# Antibody Fv variants against lactoylglutathione lyase

The target is a bacterial lactoylglutathione lyase.

Target sequence (residues unprefixed): MLRTDHVALPVSDMDEAIKFYVEKLGLPLLSREVDPVQQEEFTFLALEGGNLELLKSLAHPFEKPQLKPPYCPHLALATEDMTATLKLIEEQHLPIVTGPLKIEDKVTWLYIADPDNNVIEFVQWLAQ

Starting Fv (heavy chain H:, light chain L:, each numbered sequentially): VH: EVTLKESGPALVKPTQTLTLTCTFSGFSFDVRGEAIGWIRQPPGKALEWLANIKSNDEKDYNPSLKNRLTISKDTSKNQVVLTMTNMDPVDTATYYCARATSSFFDVWGQGTMVTVSS VL: DIQMTQSPSSLSASVGDRVTITCLASEDIEGWLAWYQQKPGKAPKLLIYAANALRSGVPSRFSGSGSGTDYTLTISSLQPEDFATYYCQQVYSSSWTFGGGTKVEIK

Predicted starting complex, target first:
């Protein structure tokens, strides 16, 4: 039976990425390791139902993606309080890509960018 | 901010046991891939690695000194302790503790000078 | 136990010079090598990890290269603040060993 193990995001600077995801977003840091043979640095952060991997190539220059619709791929994180999430975004100066957006009585969401233009969605589903 | 600070006696007599404490802050020392190690440097000489302890309590010692070294940790106190027995004047050095990520020492303490003299 | 032979033991160079420092490992260390800079009276500072990866905040004039047993630190254009002693370290085995150091003096 298949289950979610992790999703990986490329990063150019592991220290800056850890500041973003651990210090600003509050994800628990599980591991940080270097593999000189594969020429990779990788960090695992806890998510509910799997992990987030931050992956830096030591061998290849980073190529920052262009932010354009439909803003994919992205990682979506559910929030139970979009107002509190918006306050966090403001206090931590997290760059909003677009939103907040909504479908009346169903969902509200927005997109932010990490330092490497990985797109992160915050989504709040309304009870049905 | 990650910091480490060495403490212990500045002077010991030959044959005595040295106990050094590394007090760390800014990280929980519970992440896979983290270690804290001890490195010494005699005046005007090269760096010499002594011992490491990993967050999972796995330990490694310099083989030439292993019979004299013990490393331990108490994460509730944010401390790592190095004990070195049977001190000799040749052991006079600055002693550093440092944090490692996959064995690469990325944050160092300021060092503490230990003199072994009659 | 893996021995690290670092050369030269000292050198003098002018500002703007290209400086090359070499470390030889007694056996294949598969890129498990770090370079440190140490200024007088200070703790060492990590410059390069995994043989070729520049630590965040380290100037791009520093570079590391090599594989197997042969590793090199290069300073492409020496600056006055680069006066220091440089150490390599293998972290391949459970016996982490340093090179003997290279003292760089700026004329």
């Amino acid at each position: 039976m298949l289950r979610t193990d992790h999703v990986a995001l490329p990063v150019s600077d592991m220290d800056e990425a850890i500041k973003f995801y651990v210090e600003k977003l509050g994800l628990p840091l599980l591991s940080r390791e270097v593999d000189p043979v594969q020429q990779e640095e990788f960090t695992f952060l806890a998510l509910e139902g799997g992990n987030l991997e931050l992956l830096k190539s030591l061998a290849h220059p980073f190529e920052k993606p262009q932010l354009k619709p439909p803003y994919c791929p992205h990682l979506a994180l559910a929030t139970e309080d979009m107002t509190a999430t918006l306050k966090l975004i403001e206090e931590q100066h997290l760059p909003i890509v677009t939103g907040p957006l909504k479908i009346e009585d169903k969902v509200t969401w927005l997109y932010i960018a990490d330092p490497d233009n990985n797109v992160i969605e915050f989504v709040q589903w309304l009870a049905q | 901010e990650v910091t480490l600070k060495e403490s212990g006696p500045a002077l010991v007599k030959p044959t005595q046991t040295l106990t050094l404490t590394c007090t760390f802050s800014g990280f929980s020392f519970d992440v896979r891939g983290e270690a804290i190690g001890w490195i010494r440097q005699p005046p005007g000489k090269a760096l010499e690695w002594l011992a490491n302890i990993k967050s999972n309590d796995e330990k490694d010692y310099n083989p030439s000194l292993k019979n004299r070294l013990t490393i331990s940790k108490d994460t509730s106190k944010n401390q790592v302790v190095l004990t070195m027995t049977n001190m000799d004047p040749v052991d006079t050095a600055t002693y550093y503790c440092a944090r490692a990520t996959s064995s690469f020492f990325d944050v160092w303490g300021q060092g503490t000078m230990v003199t072994v003299s009659s | 136990d893996i021995q690290m032979t670092q050369s030269p033991s000292s050198l003098s160079a002018s500002v703007g010079d290209r400086v090359t420092i070499t470390c030889l490992a007694s056996e294949d260390i598969e890129g498990w090598l770090a370079w440190y800079q140490q200024k007088p009276g200070k703790a060492p500072k990590l410059l390069i990890y995994a043989a070729n990866a520049l630590r965040s905040g380290v100037p791009s004039r520093f570079s590391g290269s090599g594989s197997g047993t042969d590793y090199t630190l290069t300073i492409s254009s020496l600056q006055p603040e680069d006066f220091a002693t440089y150490y390599c370290q293998q972290v391949y085995s459970s016996s982490w060993t340093f090179g003997g150091g290279t003292k760089v003096e700026i004329k």

Every structure and effect on binding described here is computed rather than measured.

## H:Arg32→Asp and L:Asn52→Arg

If H:Arg32→Asp and L:Asn52→Arg are introduced, the prediction is weaker binding. In CDR-H1, H:Asp32 keeps the backbone hydrogen bonds to target Leu30 and Arg32 but loses the salt bridge to Glu33. In CDR-L2, L:Arg52 still hydrogen-bonds to Gln39 and adds packing against it and Ala59. Either mutation could be responsible, and the starting design remains the current lead.

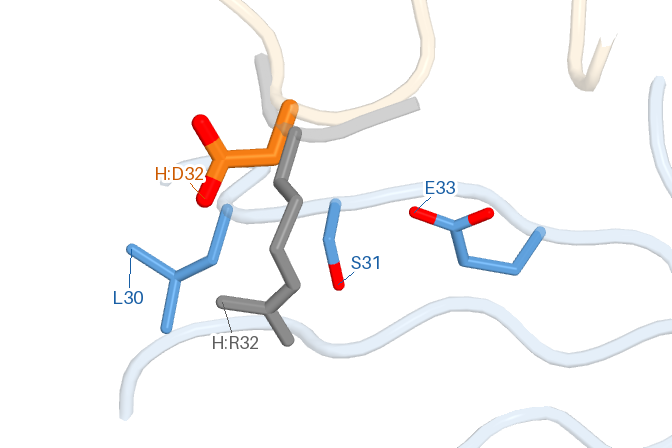
H:Arg32→Asp beside Leu30, Ser31 and Glu33, with the old side chain gray, the new one orange and target residues blue. Only one of the repeated predictions is pictured each time, with dashes for its possible hydrogen bonds; the discussion ignores those that don't recur across predictions.

## H:Ala35→Ser and H:Thr101→Ile

Pairing H:Ala35→Ser with H:Thr101→Ile strengthens predicted binding. Position H:35 in CDR-H1 has no lasting target contact either way. In CDR-H3, H:Ile101 rests against target Arg32 as threonine did, and its larger nonpolar surface may better suit the arginine's aliphatic stem, though its contribution is not isolated. Both mutations enter the current lead.

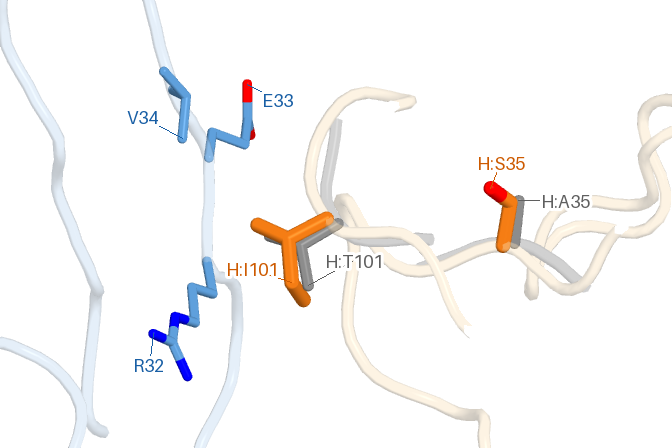
H:Thr101→Ile and H:Ala35→Ser with target Arg32, Glu33 and Val34.

## H:Ile101→Val and H:Ser102→Asn

H:Ile101→Val and H:Ser102→Asn, placed in the current lead, shift predicted binding sharply for the worse. In the lead, H:Ile101 meets target Arg32, while H:Ser102 lies against Val34 and hydrogen-bonds to its backbone. The variant cannot be placed reliably, so disruption of this close fit is only an inference. Neither mutation is kept.

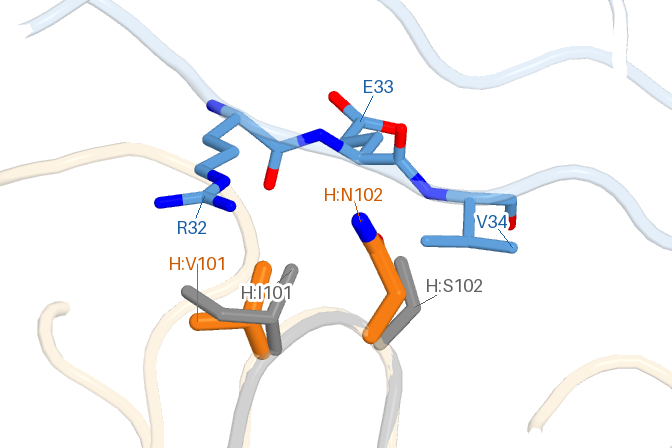
H:Ser102→Asn and H:Ile101→Val overlaid on the lead's pose, with target Arg32, Glu33 and Val34.

## H:Val31→Tyr and H:Ser102→Val

Predicted affinity after H:Val31→Tyr and H:Ser102→Val is greatly reduced. H:Val31 in CDR-H1 sits against Leu29 and Ser31, where tyrosine may be too bulky, and valine at H:102 lacks the hydroxyl that bonds to the Val34 backbone. No dependable complex emerges to test either explanation, and the lead stands.

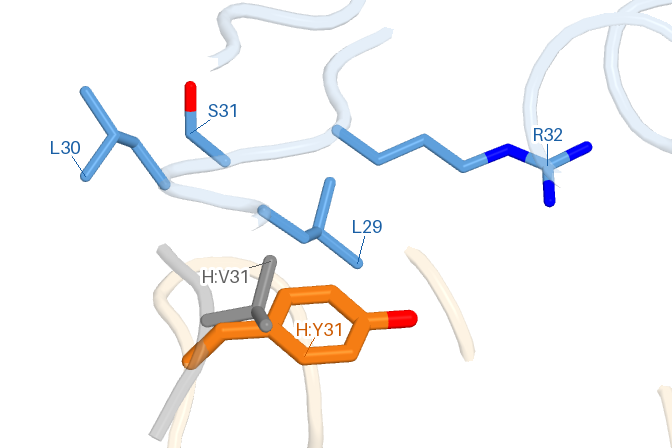
H:Val31→Tyr with target Leu29, Leu30, Ser31 and Arg32.

## H:Arg32→Lys and L:Glu30→Lys

If H:Arg32→Lys and L:Glu30→Lys are introduced, binding is expected to improve. H:Lys32 retains the backbone bonds and Ser31 packing without the Glu33 salt bridge, which therefore looks dispensable. Position L:30 in CDR-L1 only grazes Pro36 and Val37 before and after. Its charge reversal might suit this acidic target, but the contacts show no clear cause. Both mutations carry forward.

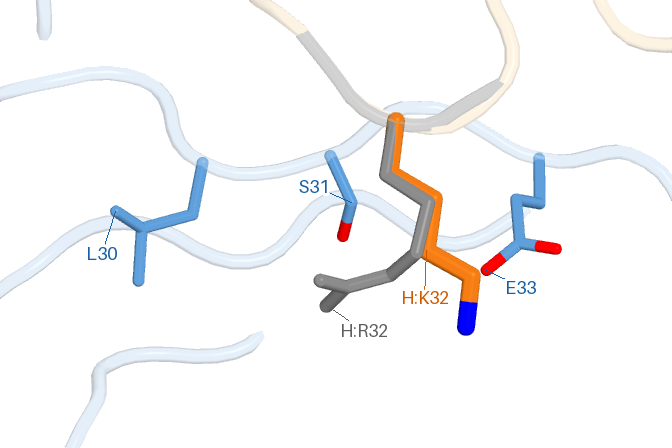
H:Arg32→Lys with target Leu30, Ser31 and Glu33.

## H:Phe29→Leu, H:Glu34→Leu and L:Arg55→Gln

Combining H:Phe29→Leu, H:Glu34→Leu and L:Arg55→Gln strengthens modelled binding. None of the old residues holds a stable target contact. Now H:Leu34 in CDR-H1 brushes target Arg32 and L:Gln55 in CDR-L2 brushes Asp15, while framework residue L:Tyr49 loses its packing against Glu41. These small changes do not explain the gain, which may be indirect. All three mutations join the current lead.

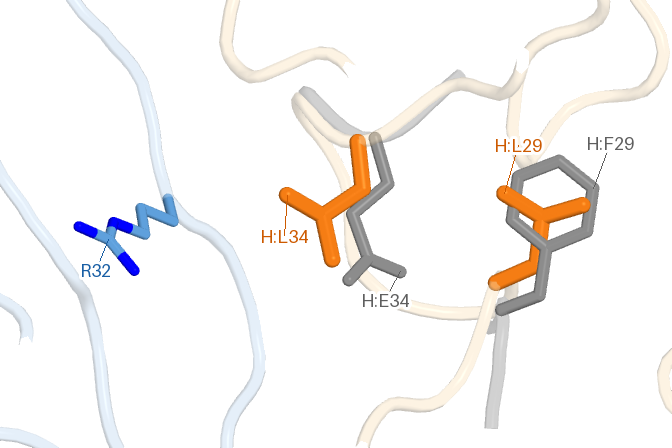
H:Glu34→Leu and H:Phe29→Leu with target Arg32.

## L:Trp32→Gln, L:Asn52→Tyr and L:Gln55→Tyr

L:Trp32→Gln, L:Asn52→Tyr and L:Gln55→Tyr, added to the current lead, make computed binding far less favorable. In the lead, L:Trp32 of CDR-L1 lies against Pro36, and L:Asn52 hydrogen-bonds to Gln39 and the Leu58 backbone. Removing a ring from beside the proline or crowding the polar site could hurt, but the variant's placement is too uncertain to tell. It is dropped.

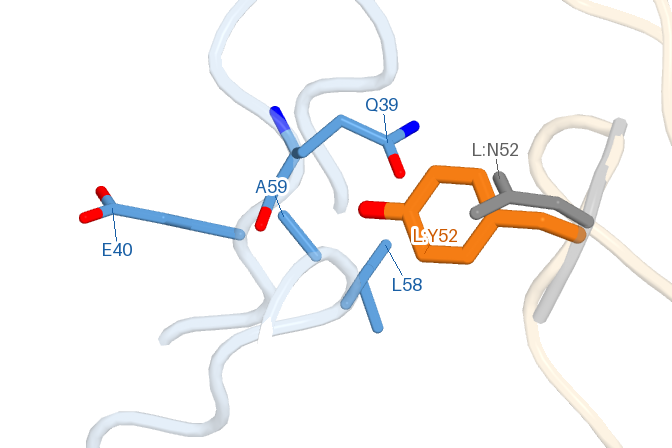
L:Asn52→Tyr overlaid on the lead's pose, with target Gln39, Glu40, Leu58 and Ala59.

## H:Lys32→Thr, L:Trp32→Tyr and L:Val91→Thr

Predicted affinity after H:Lys32→Thr, L:Trp32→Tyr and L:Val91→Thr is about the same. H:Thr32 preserves the backbone bonds and Ser31 contact, giving up the packing that lysine now makes with Glu33. L:Tyr32 still covers Pro36, suggesting that another aromatic ring can serve. Position L:91 in CDR-L3 makes no persistent contact, and the L:Ala50 backbone gains a hydrogen bond to Gln39. The lead is unchanged.

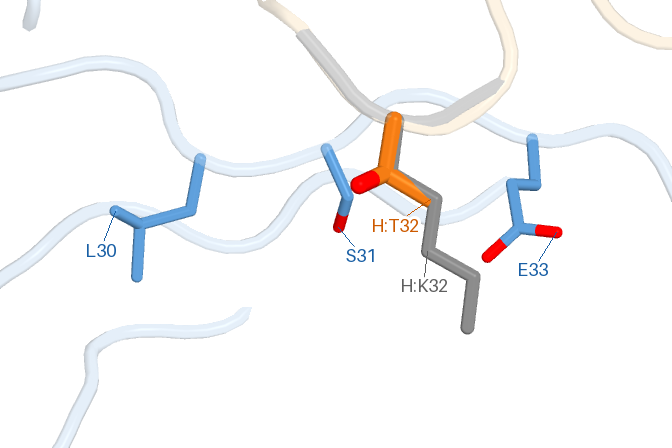
H:Lys32→Thr with target Leu30, Ser31 and Glu33.

## H:Ile101→Val and L:Asn52→Asp

If H:Ile101→Val and L:Asn52→Asp are introduced, the predicted verdict is severe impairment. No trustworthy complex results. Valine offers target Arg32 less surface, and aspartate lacks the amide donor that asparagine presents to the Leu58 backbone beside Gln39. Either loss could matter, and both mutations are set aside.

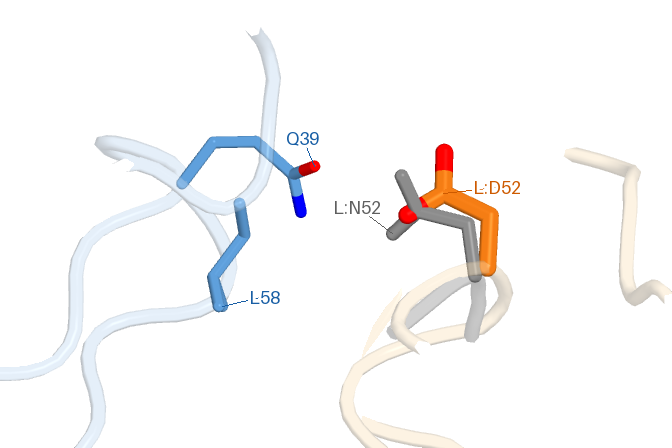
L:Asn52→Asp overlaid on the lead's pose, with target Gln39 and Leu58.

## H:Lys32→Tyr and L:Tyr49→Trp

Together, H:Lys32→Tyr and L:Tyr49→Trp greatly weaken predicted binding. H:Tyr32 reproduces lysine's contacts. L:Trp49 touches Val34 and Glu41 but loses tyrosine's Leu58 packing and hydrogen bonds to Glu41 and Lys56. That suggests the L:Tyr49 hydroxyl matters, although the heavy-chain mutation may also contribute. The lead stands.

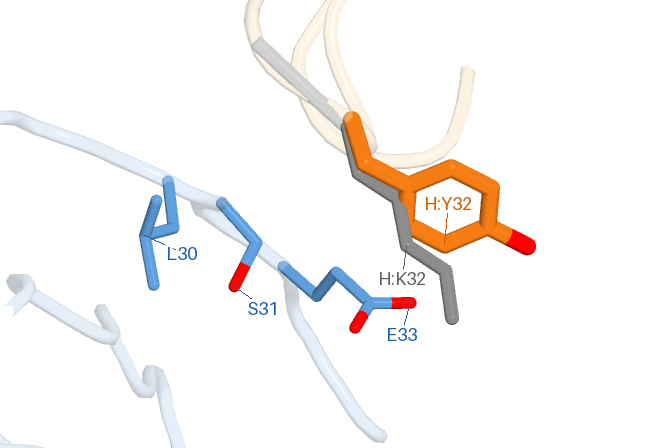
H:Lys32→Tyr with target Leu30, Ser31 and Glu33.

## H:Leu34→Gln, L:Gly31→Ser and L:Ala53→Val

H:Leu34→Gln, L:Gly31→Ser and L:Ala53→Val, placed in the current lead, shift modelled binding unfavorably. The first two keep their glancing contacts with target Arg32 and Pro36, respectively, and L:Val53 still meets Leu58. However, L:Tyr49 loses its Lys56 bond and Leu58 packing, and L:Asn52 loses its Gln39 bond. The branched valine may be displacing its neighbors. None is retained.

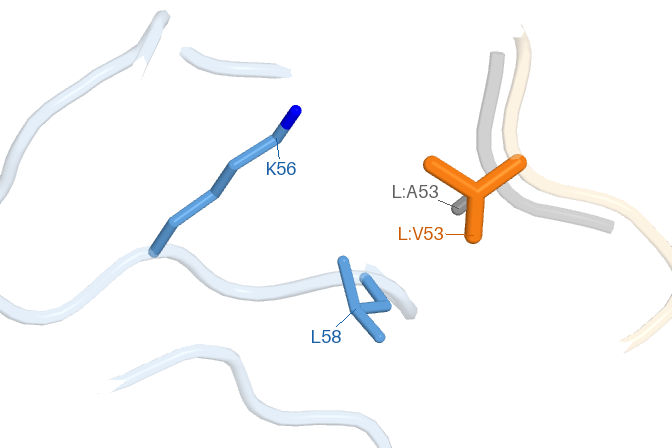
L:Ala53→Val with target Lys56 and Leu58.

## L:Lys30→Ile and L:Ser56→Asn

Computed affinity after L:Lys30→Ile and L:Ser56→Asn is much lower. The Fv shifts on the target, leaving L:Ile30 skimming Met82 instead of Pro36 and Val37. The hydrogen bond from L:Ser56 in CDR-L2 to Asp13 disappears, as does the one between L:Tyr49 and Lys56. Which mutation drives the movement is unresolved, and neither is kept.

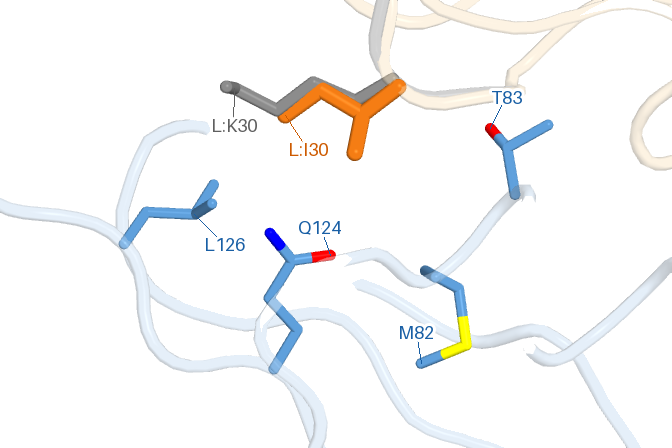
L:Lys30→Ile, with the lead overlaid on the variant's pose, beside target Met82, Thr83, Gln124 and Leu126.

## H:Lys32→Tyr and H:Phe104→Tyr

If H:Lys32→Tyr and H:Phe104→Tyr are introduced, binding is expected to be far weaker. H:Phe104 in CDR-H3 contacts Val34 and Pro36, a nonpolar patch where an added hydroxyl could be costly to bury. The variant has no reliable binding mode, however, and H:Tyr32 has now accompanied two large losses, so it remains suspect too. The lead is retained.

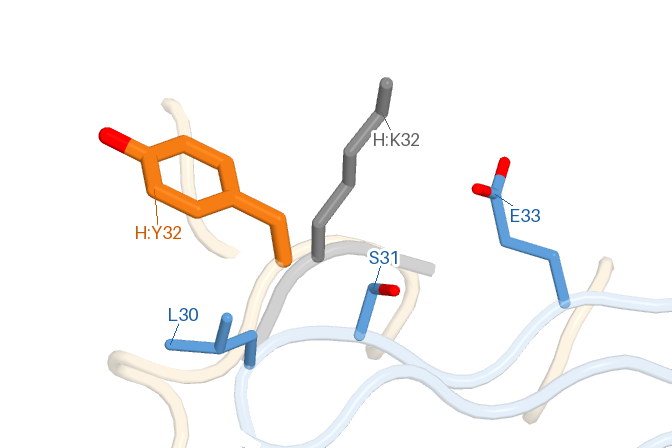
H:Lys32→Tyr overlaid on the lead's pose, with target Leu30, Ser31 and Glu33.

## H:Lys32→Glu and L:Trp96→Leu

Pairing H:Lys32→Glu with L:Trp96→Leu leaves predicted binding essentially as is. H:Glu32 brings a like charge near Glu33 yet keeps the backbone bonds and Ser31 packing, suggesting that the main chain matters more here than charge. Position L:96 in CDR-L3 has no lasting contact either way, and the L:Ala50 backbone gains a Gln39 bond. Neither mutation carries forward.

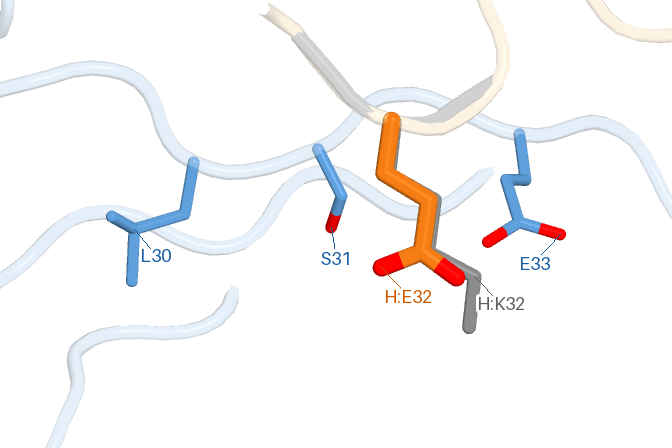
H:Lys32→Glu with target Leu30, Ser31 and Glu33.

## H:Ile101→Trp and L:Ala50→Phe

H:Ile101→Trp and L:Ala50→Phe, placed in the current lead, sharply worsen predicted binding. In the lead, H:Ile101 fits against target Arg32 and L:Ala50 of CDR-L2 against Pro36. Large rings may overfill either site, though no dependable complex is available to show it. Both are discarded.

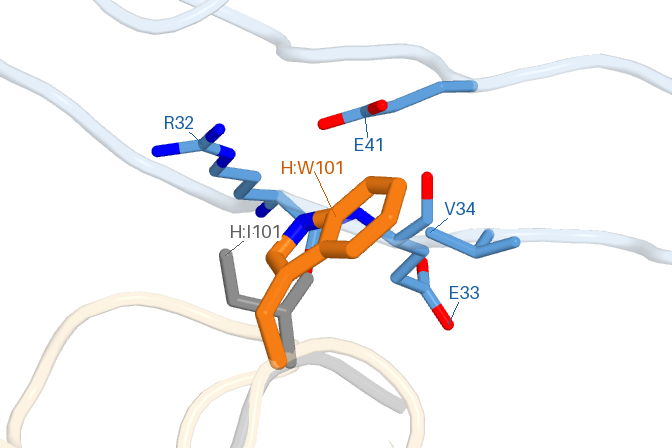
H:Ile101→Trp overlaid on the lead's pose, with target Arg32, Glu33, Val34 and Glu41.

## The resulting design

The best design carries H:Phe29→Leu, H:Arg32→Lys, H:Glu34→Leu, H:Ala35→Ser, H:Thr101→Ile, L:Glu30→Lys and L:Arg55→Gln. It is predicted to bind far better than the starting Fv, with a confidently modelled interface.

Final Fv: VH: EVTLKESGPALVKPTQTLTLTCTFSGFSLDVKGLSIGWIRQPPGKALEWLANIKSNDEKDYNPSLKNRLTISKDTSKNQVVLTMTNMDPVDTATYYCARAISSFFDVWGQGTMVTVSS VL: DIQMTQSPSSLSASVGDRVTITCLASEDIKGWLAWYQQKPGKAPKLLIYAANALQSGVPSRFSGSGSGTDYTLTISSLQPEDFATYYCQQVYSSSWTFGGGTKVEIK

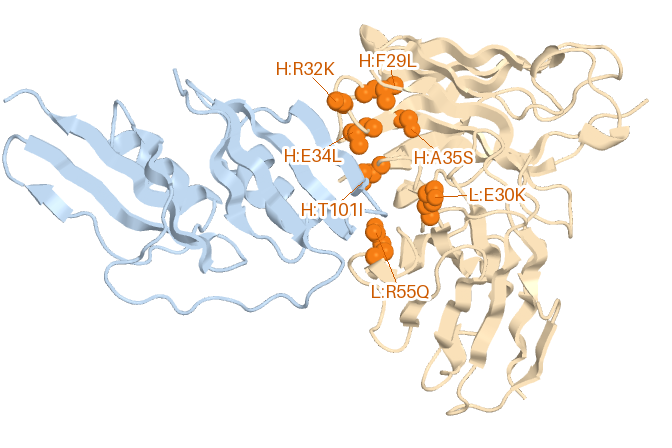
The final complex, target pale blue and binder pale orange, with side chains that differ from the start as orange spheres.

## What the predictions favor

Every variant combines mutations, so preferences at single positions are inferences.

On the heavy chain, the predictions favor backbone pairing of H:32 with target Leu30 and Arg32, beside a compact H:Val31. Lysine serves at H:32, and threonine and glutamate appear tolerated, whereas aspartate and tyrosine occur only in weaker variants. CDR-H3 does best with aliphatic H:Ile101 against target Arg32, the small hydroxyl-bearing H:Ser102 at the Val34 backbone, and nonpolar H:Phe104 over Val34 and Pro36.

On the light chain, they favor an aromatic L:32 against Pro36 and small residues at L:50 and L:53. Hydrogen bonds come from L:Tyr49 to Glu41 and Lys56, from L:Asn52 to Gln39 and the Leu58 backbone, and from L:Ser56 to Asp13.

The predictions argue against replacing these hydrogen-bonding side chains or H:Ser102, putting valine or tryptophan at H:101, adding a hydroxyl to H:Phe104, or enlarging H:Val31, L:Ala50 or L:Ala53. The predicted gains come from variants that keep this core and make modest substitutions within it or changes around its edge.